The starting design was a 121-residue nanobody set against a DUF2188 domain-containing protein from Bacteroidota, possibly a single domain of it.

Target sequence: MSLDNYDMYKDGDNWAIKKRGNDKNTKVFKDLNKTEATQQAAALLKEKGNASLKIRKENGQIQEERTYPRSADPKNSPG

Starting nanobody: QVQLVETGGGLVQPGGSLRLSCAASGFTFSETAMGWARQVPGKGLEWVSYILSPTTKFYQDSVKGRFTISRDNAKSTVYLQMNSLKPEDTAVYYCATEGYTGTGDNGFVSWGQGTQVTVSS

Predicted complex (target, then binder):
């Protein structure tokens, strides 16, 4: 079963998530810092299930990747 | 199998422009983050730019404002428009696909053969 792949990235002044293949953001996290935005993104993807999230630095480089549900996460990352 | 073919390199004077193209095949192009890296003589490989979608792009500080990455999902092609070229931009430029955290050099996992860009008077 394939995962749905998402990126979390800085979009202007806001953090956002976008599903790979889509041109529009799935969600923009207005007035949140990276930690707060990541917590909300995690909640969305946990509810969806079967998703991967690449969390990026402001310069676009990958910082970390998480899989939802977390039991399927190949990197054993917290979050 | 993944295949990436870069074209468009060459010799150009300082201040000049070049447009690099990368034809891709063997994978779901529209769902794959792409990028450019360069091998500068006497230095290691360094990332230049990433593109996640037609509107989501990132640049190394040294090229920001001068280089523009783009992609055409219908043609499975990535481009790098290089303007205001400087001698320090001289390098072999590689098109690459992105992997997940902990794989590949600078996050990249599959590479083309490269195209030489030489900026010299």
């Amino acid at each position: 079963m394939s995962l749905d792949n998402y990126d979390m990235y800085k979009d202007g002044d806001n953090w956002a998530i976008k599903k790979r293949g889509n041109d529009k953001n799935t969600k923009v996290f207005k007035d949140l810092n990276k930690t707060e935005a990541t917590q909300q993104a995690a909640a969305l993807l946990k509810e969806k299930g079967n998703a991967s999230l690449k969390i990026r630095k402001e310069n676009g480089q990958i910082q970390e990747e998480r899989t939802y549900p977390r039991s399927a996460d190949p990197k054993n990352s917290p979050g | 199998q993944v295949q990436l073919v870069e074209t468009g390199g060459g010799l150009v004077q300082p201040g000049g422009s070049l447009r690099l193209s990368c034809a891709a095949s063997g994978f779901t192009f529209s769902e794959t983050a792409m990028g450019w890296a360069r091998q500068v003589p006497g230095k290691g490989l360094e990332w230049v730019s990433y593109i996640l979608s037609p509107t989501t792009k990132f640049y190394q500080d040294s090229v920001k404002g001068r280089f523009t990455i783009s992609r055409d999902n219908a043609k499975s092609t990535v481009y790098l428009q290089m303007n205001s070229l400087k001698p320090e931009d001289t390098a072999v430029y590689y098109c690459a696909t992105e992997g997940y955290t902990g794989t590949g050099d600078n996050g990249f996992v599959s590479w083309g053969q490269g195209t030489q860009v030489t900026v010299s008077s």

Every structure and binding effect here was computed, not measured. Numbering is sequential along each chain, with no antibody scheme applied.

The nanobody lay across the target's strands and adjoining loops. From CDR2, Tyr50 and Phe58 joined framework Trp47 against the target's Asn59–Gln61 loop. Binder Thr56 and Phe58 touched target Tyr9, Ser53 and Thr56 hydrogen-bonded to target Lys18, and Leu52 rested on target Asp7 and Arg56. Glu31 of CDR1 met target Arg20. In CDR3, Glu98 formed salt bridges with target Arg20 and Arg56, close to the like-charged Asp7, while Tyr100 lay on target Glu65.

## Step 1: Position 50

With CDR2 tyrosine 50 changed to arginine, the predicted interaction benefited. Arginine kept the ring's packing against target Gly60 and Gln61 and added a hydrogen bond to the backbone of target Asn59, which plausibly suited a long, flexible donor. The pose shifted, costing binder Ser53 its bond to target Lys18 but moving binder Glu98 away from target Asp7. This variant became the baseline, the best design so far.

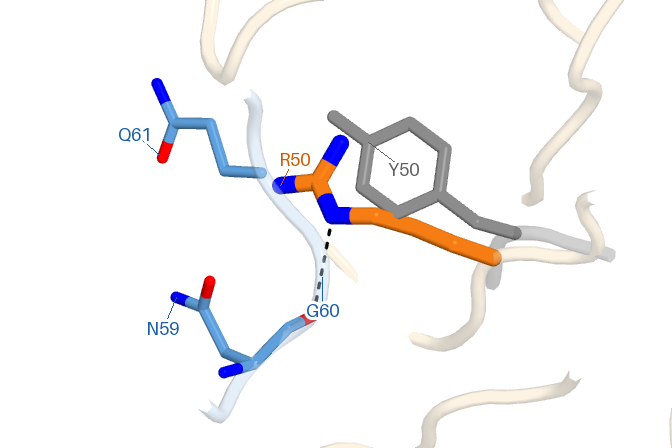
Tyrosine 50 to arginine, with the old side chain gray, the new one orange, and target Asn59, Gly60 and Gln61 blue. Only one of the repeated predictions is pictured each time, with dashes for its possible hydrogen bonds; the text counts only contacts that most of the models share.

## Step 2: Position 55

Changing CDR2 threonine 55 to glutamine was about neutral for predicted binding. Threonine had hydrogen-bonded to target Lys18, whereas glutamine bonded to and leaned on target Asp23. It looked like an even trade of polar partners, and threonine stayed.

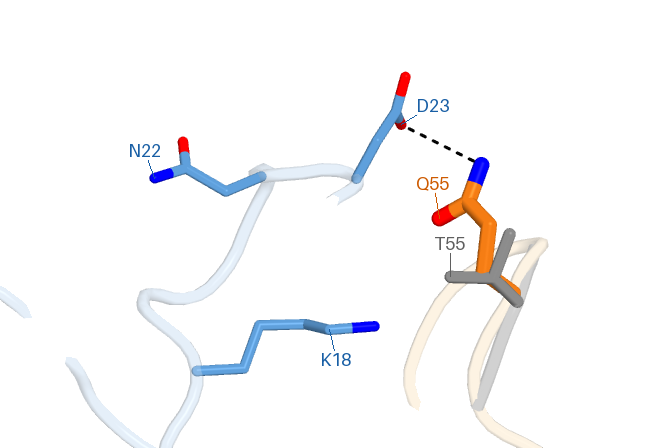
Threonine 55 to glutamine, beside target Lys18, Asn22 and Asp23.

## Step 3: Positions 31, 52 and 106

Glutamate 31 to glutamine in CDR1, leucine 52 to valine in CDR2 and asparagine 106 to phenylalanine in CDR3 together gave a seemingly stronger binder in the model. Gln31 kept a main-chain hydrogen bond to target Arg20, and also packed against that residue and bonded to its backbone. Val52 touched target Arg20, where leucine had met Asp7 and Arg56.

Asn106 had only grazed target Gln61, but Phe106 lay across target Lys54, Ile62 and Glu65, where an isoleucine and the carbon stems of charged side chains offered a nonpolar surface. The pose shifted again, and binder Ser53 regained target Lys18. This step alone could not apportion the credit, and all three substitutions were carried forward.

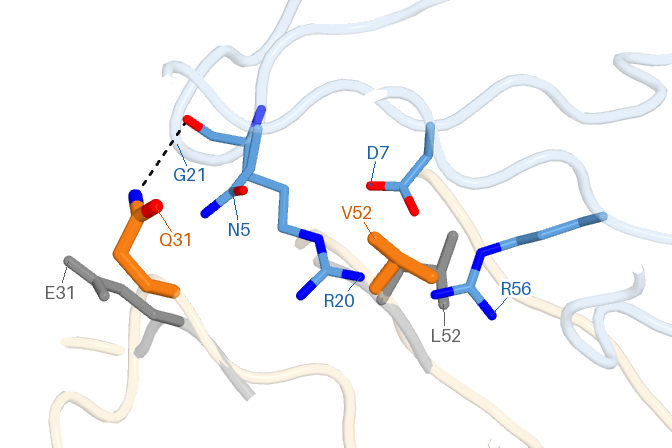
Leucine 52 to valine and glutamate 31 to glutamine, with target Asn5, Asp7, Arg20, Gly21 and Arg56.

## Step 4: Position 53

For serine 53 to asparagine in CDR2, the computed affinity held roughly steady. Serine's hydrogen bond to target Lys18 gave way to packing on that lysine and bonds to the target backbone at Lys19 and Asn22. The new bonds apparently only compensated for the old, and the baseline was unchanged.

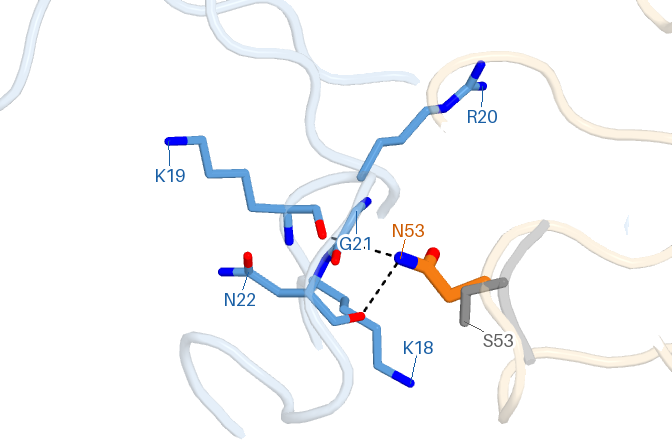
Serine 53 to asparagine, alongside target Lys18 through Asn22.

## Step 5: Position 58

The modelled interaction suffered badly on changing CDR2 phenylalanine 58 to leucine. The ring had rested against target Tyr9, Arg56, Asn59 and Gly60, and without it the nanobody could not be placed reliably. A smaller, branched side chain probably could not span that surface as a flat ring did. Phenylalanine was retained.

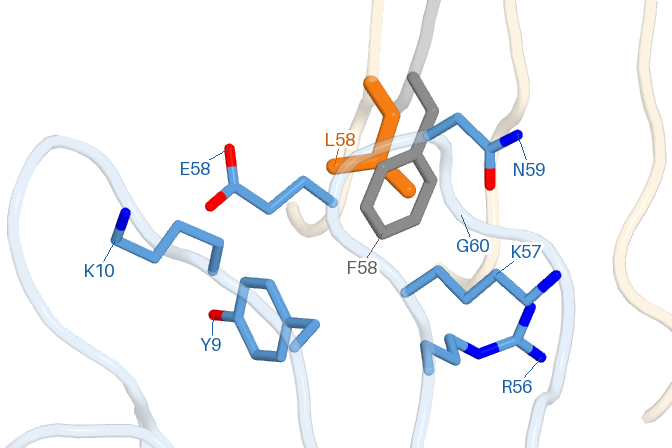
Phenylalanine 58 to leucine, with target residues including Tyr9, Arg56, Asn59 and Gly60.

## Step 6: Position 56

The effect of threonine 56 to serine, in CDR2, was unfavorable for predicted binding. Serine still touched target Tyr9 and bonded to target Lys18, and even added a hydrogen bond to the tyrosine. However, binder Phe58 lost contact with target Arg56. Threonine's methyl group may have helped shape this stretch, though the contacts did not clearly explain the decline. The substitution was dropped.

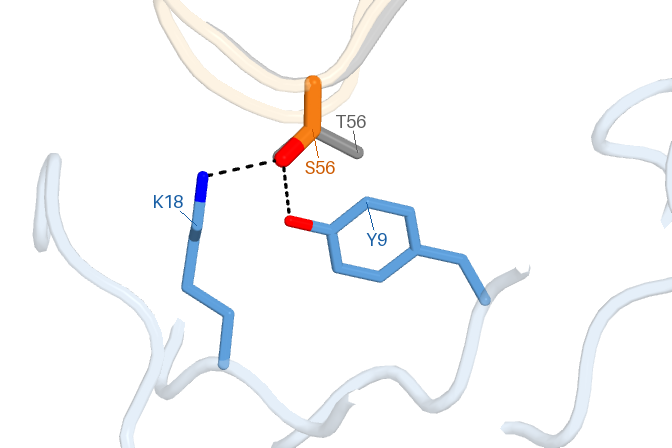
Threonine 56 to serine, next to target Tyr9 and Lys18.

## Step 7: Position 55

Modelled with the target, the variant taking CDR2 threonine 55 to serine appeared to bind more strongly. Serine preserved the hydrogen bonds to target Lys18 and the Asp23 backbone, and engaged Asp23 further through both its hydroxyl and its main chain. Binder Ser53 now bonded to that aspartate too, and binder Pro54 settled against it. Losing the methyl group seemingly let the loop reach Asp23 without surrendering Lys18, as glutamine had. Ser55 joined the baseline.

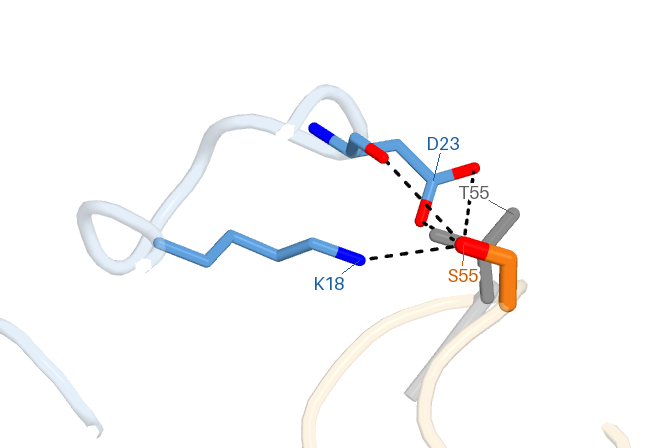
Threonine 55 to serine, with target Lys18 and Asp23.

## Step 8: Positions 50, 100 and 106

With arginine 50 to glycine in CDR2, plus tyrosine 100 to phenylalanine and phenylalanine 106 to leucine in CDR3, the expected affinity declined steeply. Gly50 had no lasting hold on the target's Asn59–Gln61 loop, and Leu106 left the target's Ile62 patch to merely brush Gln61. Phe100 gained a main-chain bond to target Lys54, where tyrosine by then had no stable contact, but in the shifted pose binder Gln31 lost target Arg20. Lost packing at either 50 or 106 could have contributed. None of the three was kept.

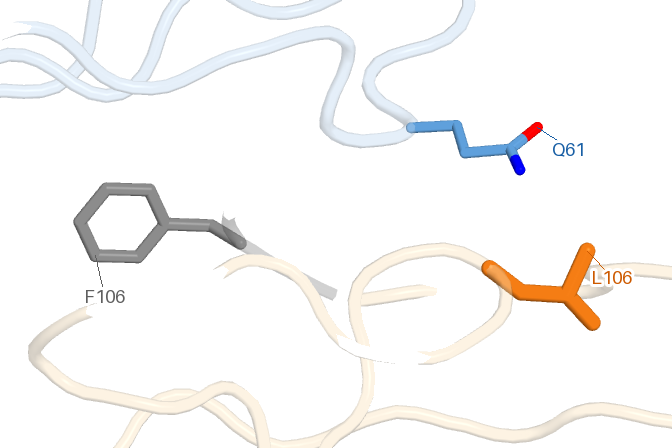
Phenylalanine 106 to leucine near target Gln61, with the old binder superposed on the new pose.

## Step 9: Positions 30, 53 and 58

Combining CDR1 serine 30 to threonine with CDR2 serine 53 to arginine and phenylalanine 58 to leucine greatly harmed the predicted interaction. No dependable pose emerged. In the baseline, Ser30 had skimmed target Gly21, Ser53 had bonded to target Lys18 and Asp23, and Phe58 had covered the surface beside target Tyr9. Leu58 had been very damaging alone, so its companions could not be judged, and the set was discarded.

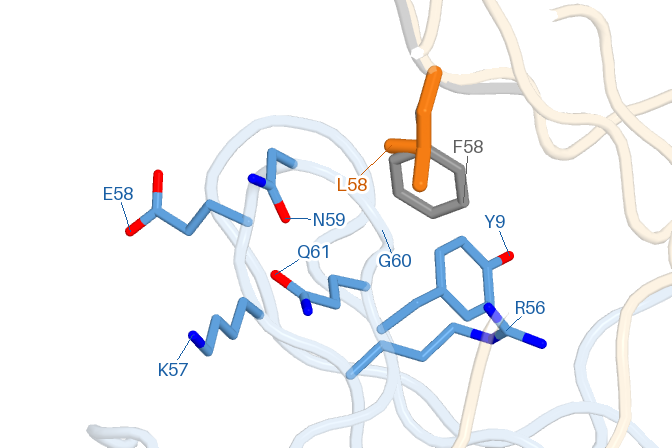
Phenylalanine 58 to leucine, with the variant laid onto the earlier pose near target Tyr9 and Arg56 through Gln61.

## Step 10: Position 30

Serine 30 to alanine in CDR1 was essentially neutral for computed binding. Both residues made only glancing contact with target Gly21, so the hydroxyl probably contributed little at this edge of the interface. Serine remained.

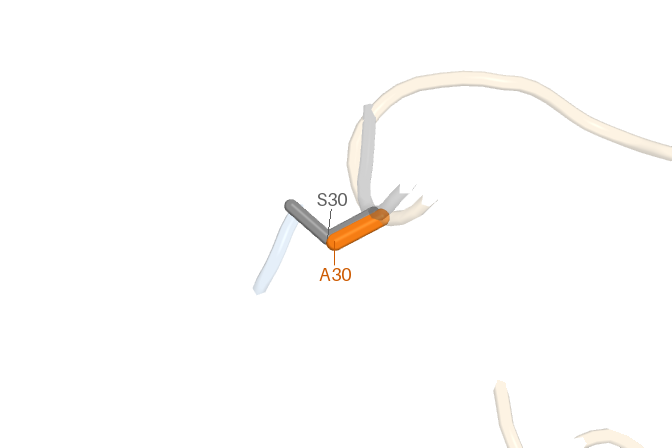
Serine 30 to alanine, with no target residue near enough to draw.

## Step 11: Position 52

Changing CDR2 valine 52 to aspartate produced what was modelled as a much weaker binder. Valine by now packed against target Arg56, and the variant had no trustworthy pose. An acid beside arginine might have seemed attractive, but target Asp7 and binder Glu98 were in the same neighborhood. Repulsion and the cost of stripping water from a carboxylate were plausible causes. Valine stayed.

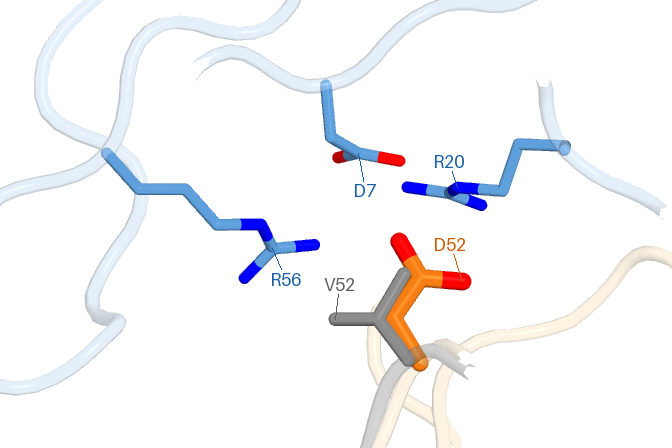
Valine 52 to aspartate, placed on the earlier pose among target Asp7, Arg20 and Arg56.

## Step 12: Positions 50, 54 and 55

For arginine 50 to glutamine, proline 54 to histidine and serine 55 to histidine, all in CDR2, the predicted affinity fell sharply. Gln50 lost the bond to the target's Asn59 backbone and scarcely reached that loop. His54 gave up proline's contact with target Asp23, and His55 only grazed target Lys18 and Asp23. Binder Phe106 also slipped off target Lys54 and Ile62. The histidines may have been too bulky for this turn, but no substitution was isolated, and the baseline stood.

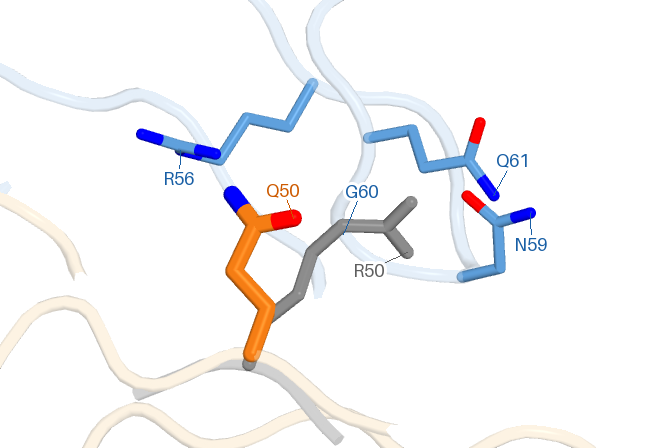
Arginine 50 to glutamine, facing target Arg56, Asn59, Gly60 and Gln61.

## Step 13: Positions 31, 56 and 106

With glutamine 31 to glutamate, threonine 56 to lysine and phenylalanine 106 to threonine, one in each CDR, the computed interaction suffered heavily. The complex could not be modelled with confidence, leaving only the old contacts as clues. Gln31 had held target Arg20. Lys56 would have put positive charge where threonine bonded to target Lys18, and Thr106 would have covered less of the target's Ile62 patch. The effects could not be separated, and none was adopted.

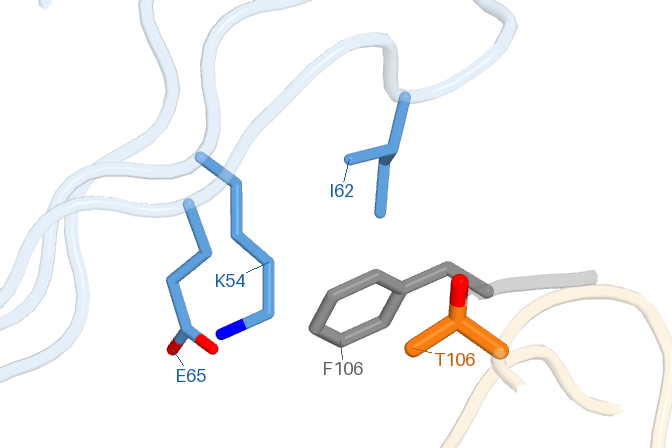
Phenylalanine 106 to threonine, overlaid on the earlier pose beside target Lys54, Ile62 and Glu65.

## Step 14: Position 106

Returning CDR3 phenylalanine 106 to asparagine was strongly unfavorable for predicted binding. Packing on target Lys54, Ile62 and Glu65 shrank to a faint touch on Gln61. Farther off, binder Gln31 loosened on target Arg20 and binder Ser53 lost its bond to target Lys18, suggesting that the ring steadied the wider interface. This isolated one substitution from step 3 and showed that the baseline depended on Phe106, which was kept.

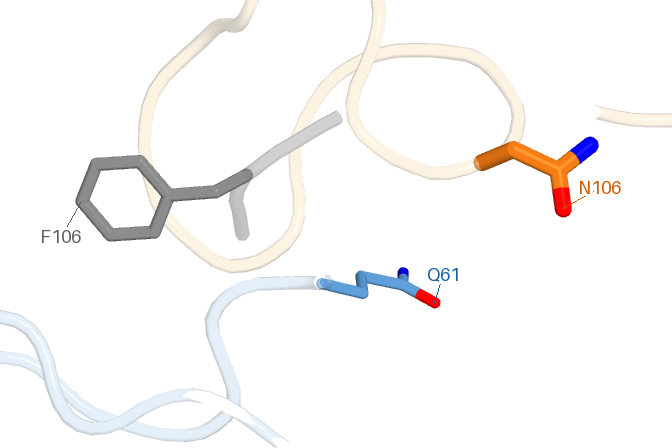
Phenylalanine 106 to asparagine near target Gln61, with the old binder aligned to the new pose.

## Step 15: Position 58

With CDR2 phenylalanine 58 changed to histidine, the modelled nanobody seemed a far weaker binder. As with leucine, no reliable pose replaced the packing on target Tyr9, Arg56, Asn59 and Gly60. Leucine had offered hydrophobicity and histidine a smaller, polar ring, so the site apparently needed both size and nonpolar character. Phe58 stayed.

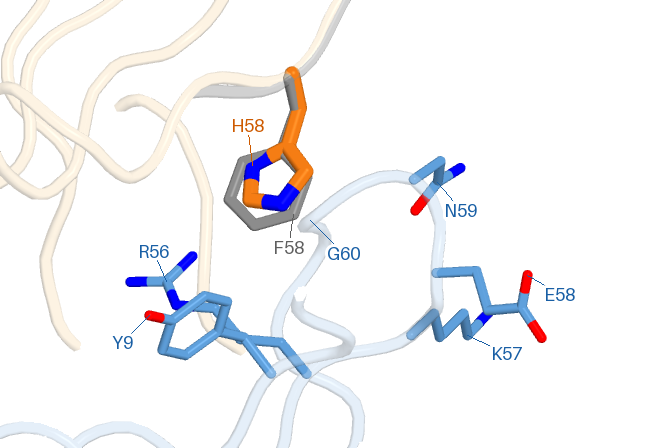
Phenylalanine 58 to histidine, set on the earlier pose with target Tyr9 and Arg56 through Gly60.

## Step 16: Position 33

For alanine 33 to leucine in CDR1, the expected affinity dropped greatly. Alanine had lightly touched target Arg20 and Arg56, and leucine did no more than brush target Arg56 and Gly60. Meanwhile, binder Ser53, Pro54 and Ser55 each lost contacts with target Asp23. The extra bulk may have nudged CDR2 aside without adding useful packing, and alanine was retained.

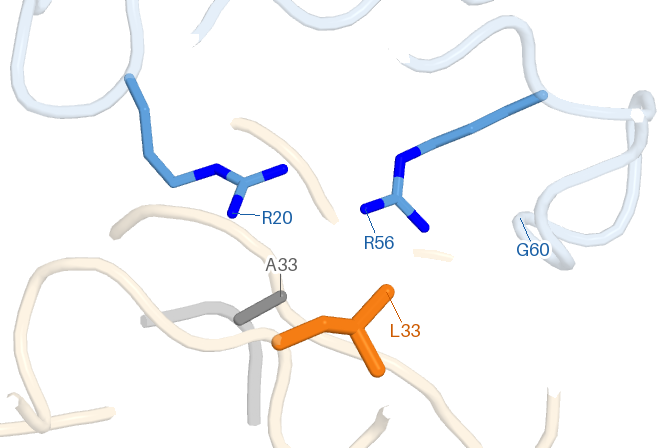
Alanine 33 to leucine, with target Arg20, Arg56 and Gly60.

## The best design and what the target favored

The best design came from step 7: QVQLVETGGGLVQPGGSLRLSCAASGFTFSQTAMGWARQVPGKGLEWVSRIVSPSTKFYQDSVKGRFTISRDNAKSTVYLQMNSLKPEDTAVYYCATEGYTGTGDFGFVSWGQGTQVTVSS

It carried glutamate 31 to glutamine, tyrosine 50 to arginine, leucine 52 to valine, threonine 55 to serine and asparagine 106 to phenylalanine. Its interface was confidently modelled, and its predicted binding was far better than the start's.

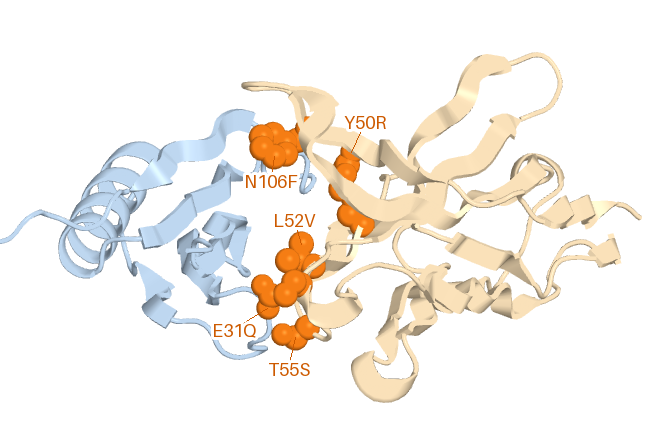
The whole final complex, with the target pale blue, the binder pale orange and the substituted side chains as orange spheres.

The predictions favored large nonpolar rings at binder positions 58 and 106, one beside target Tyr9 and Arg56, the other on target Lys54, Ile62 and Glu65. They preferred arginine to tyrosine at 50, where it reached the backbone of target Asn59. Against target Lys18 and Asp23, they favored a compact hydrogen-bonding stretch of CDR2, with serine at 55 but threonine at 56, while 53 accepted serine or asparagine when tested. Binder Gln31 and Glu98 engaged the target's arginines, although neither was varied alone.

The predictions argued against smaller or polar replacements for either phenylalanine, an acid in place of Val52, and added bulk at binder position 33. Extra hydrogen bonds alone did not ensure better predicted binding, and seemed to help most when the existing packing and polar partners were preserved.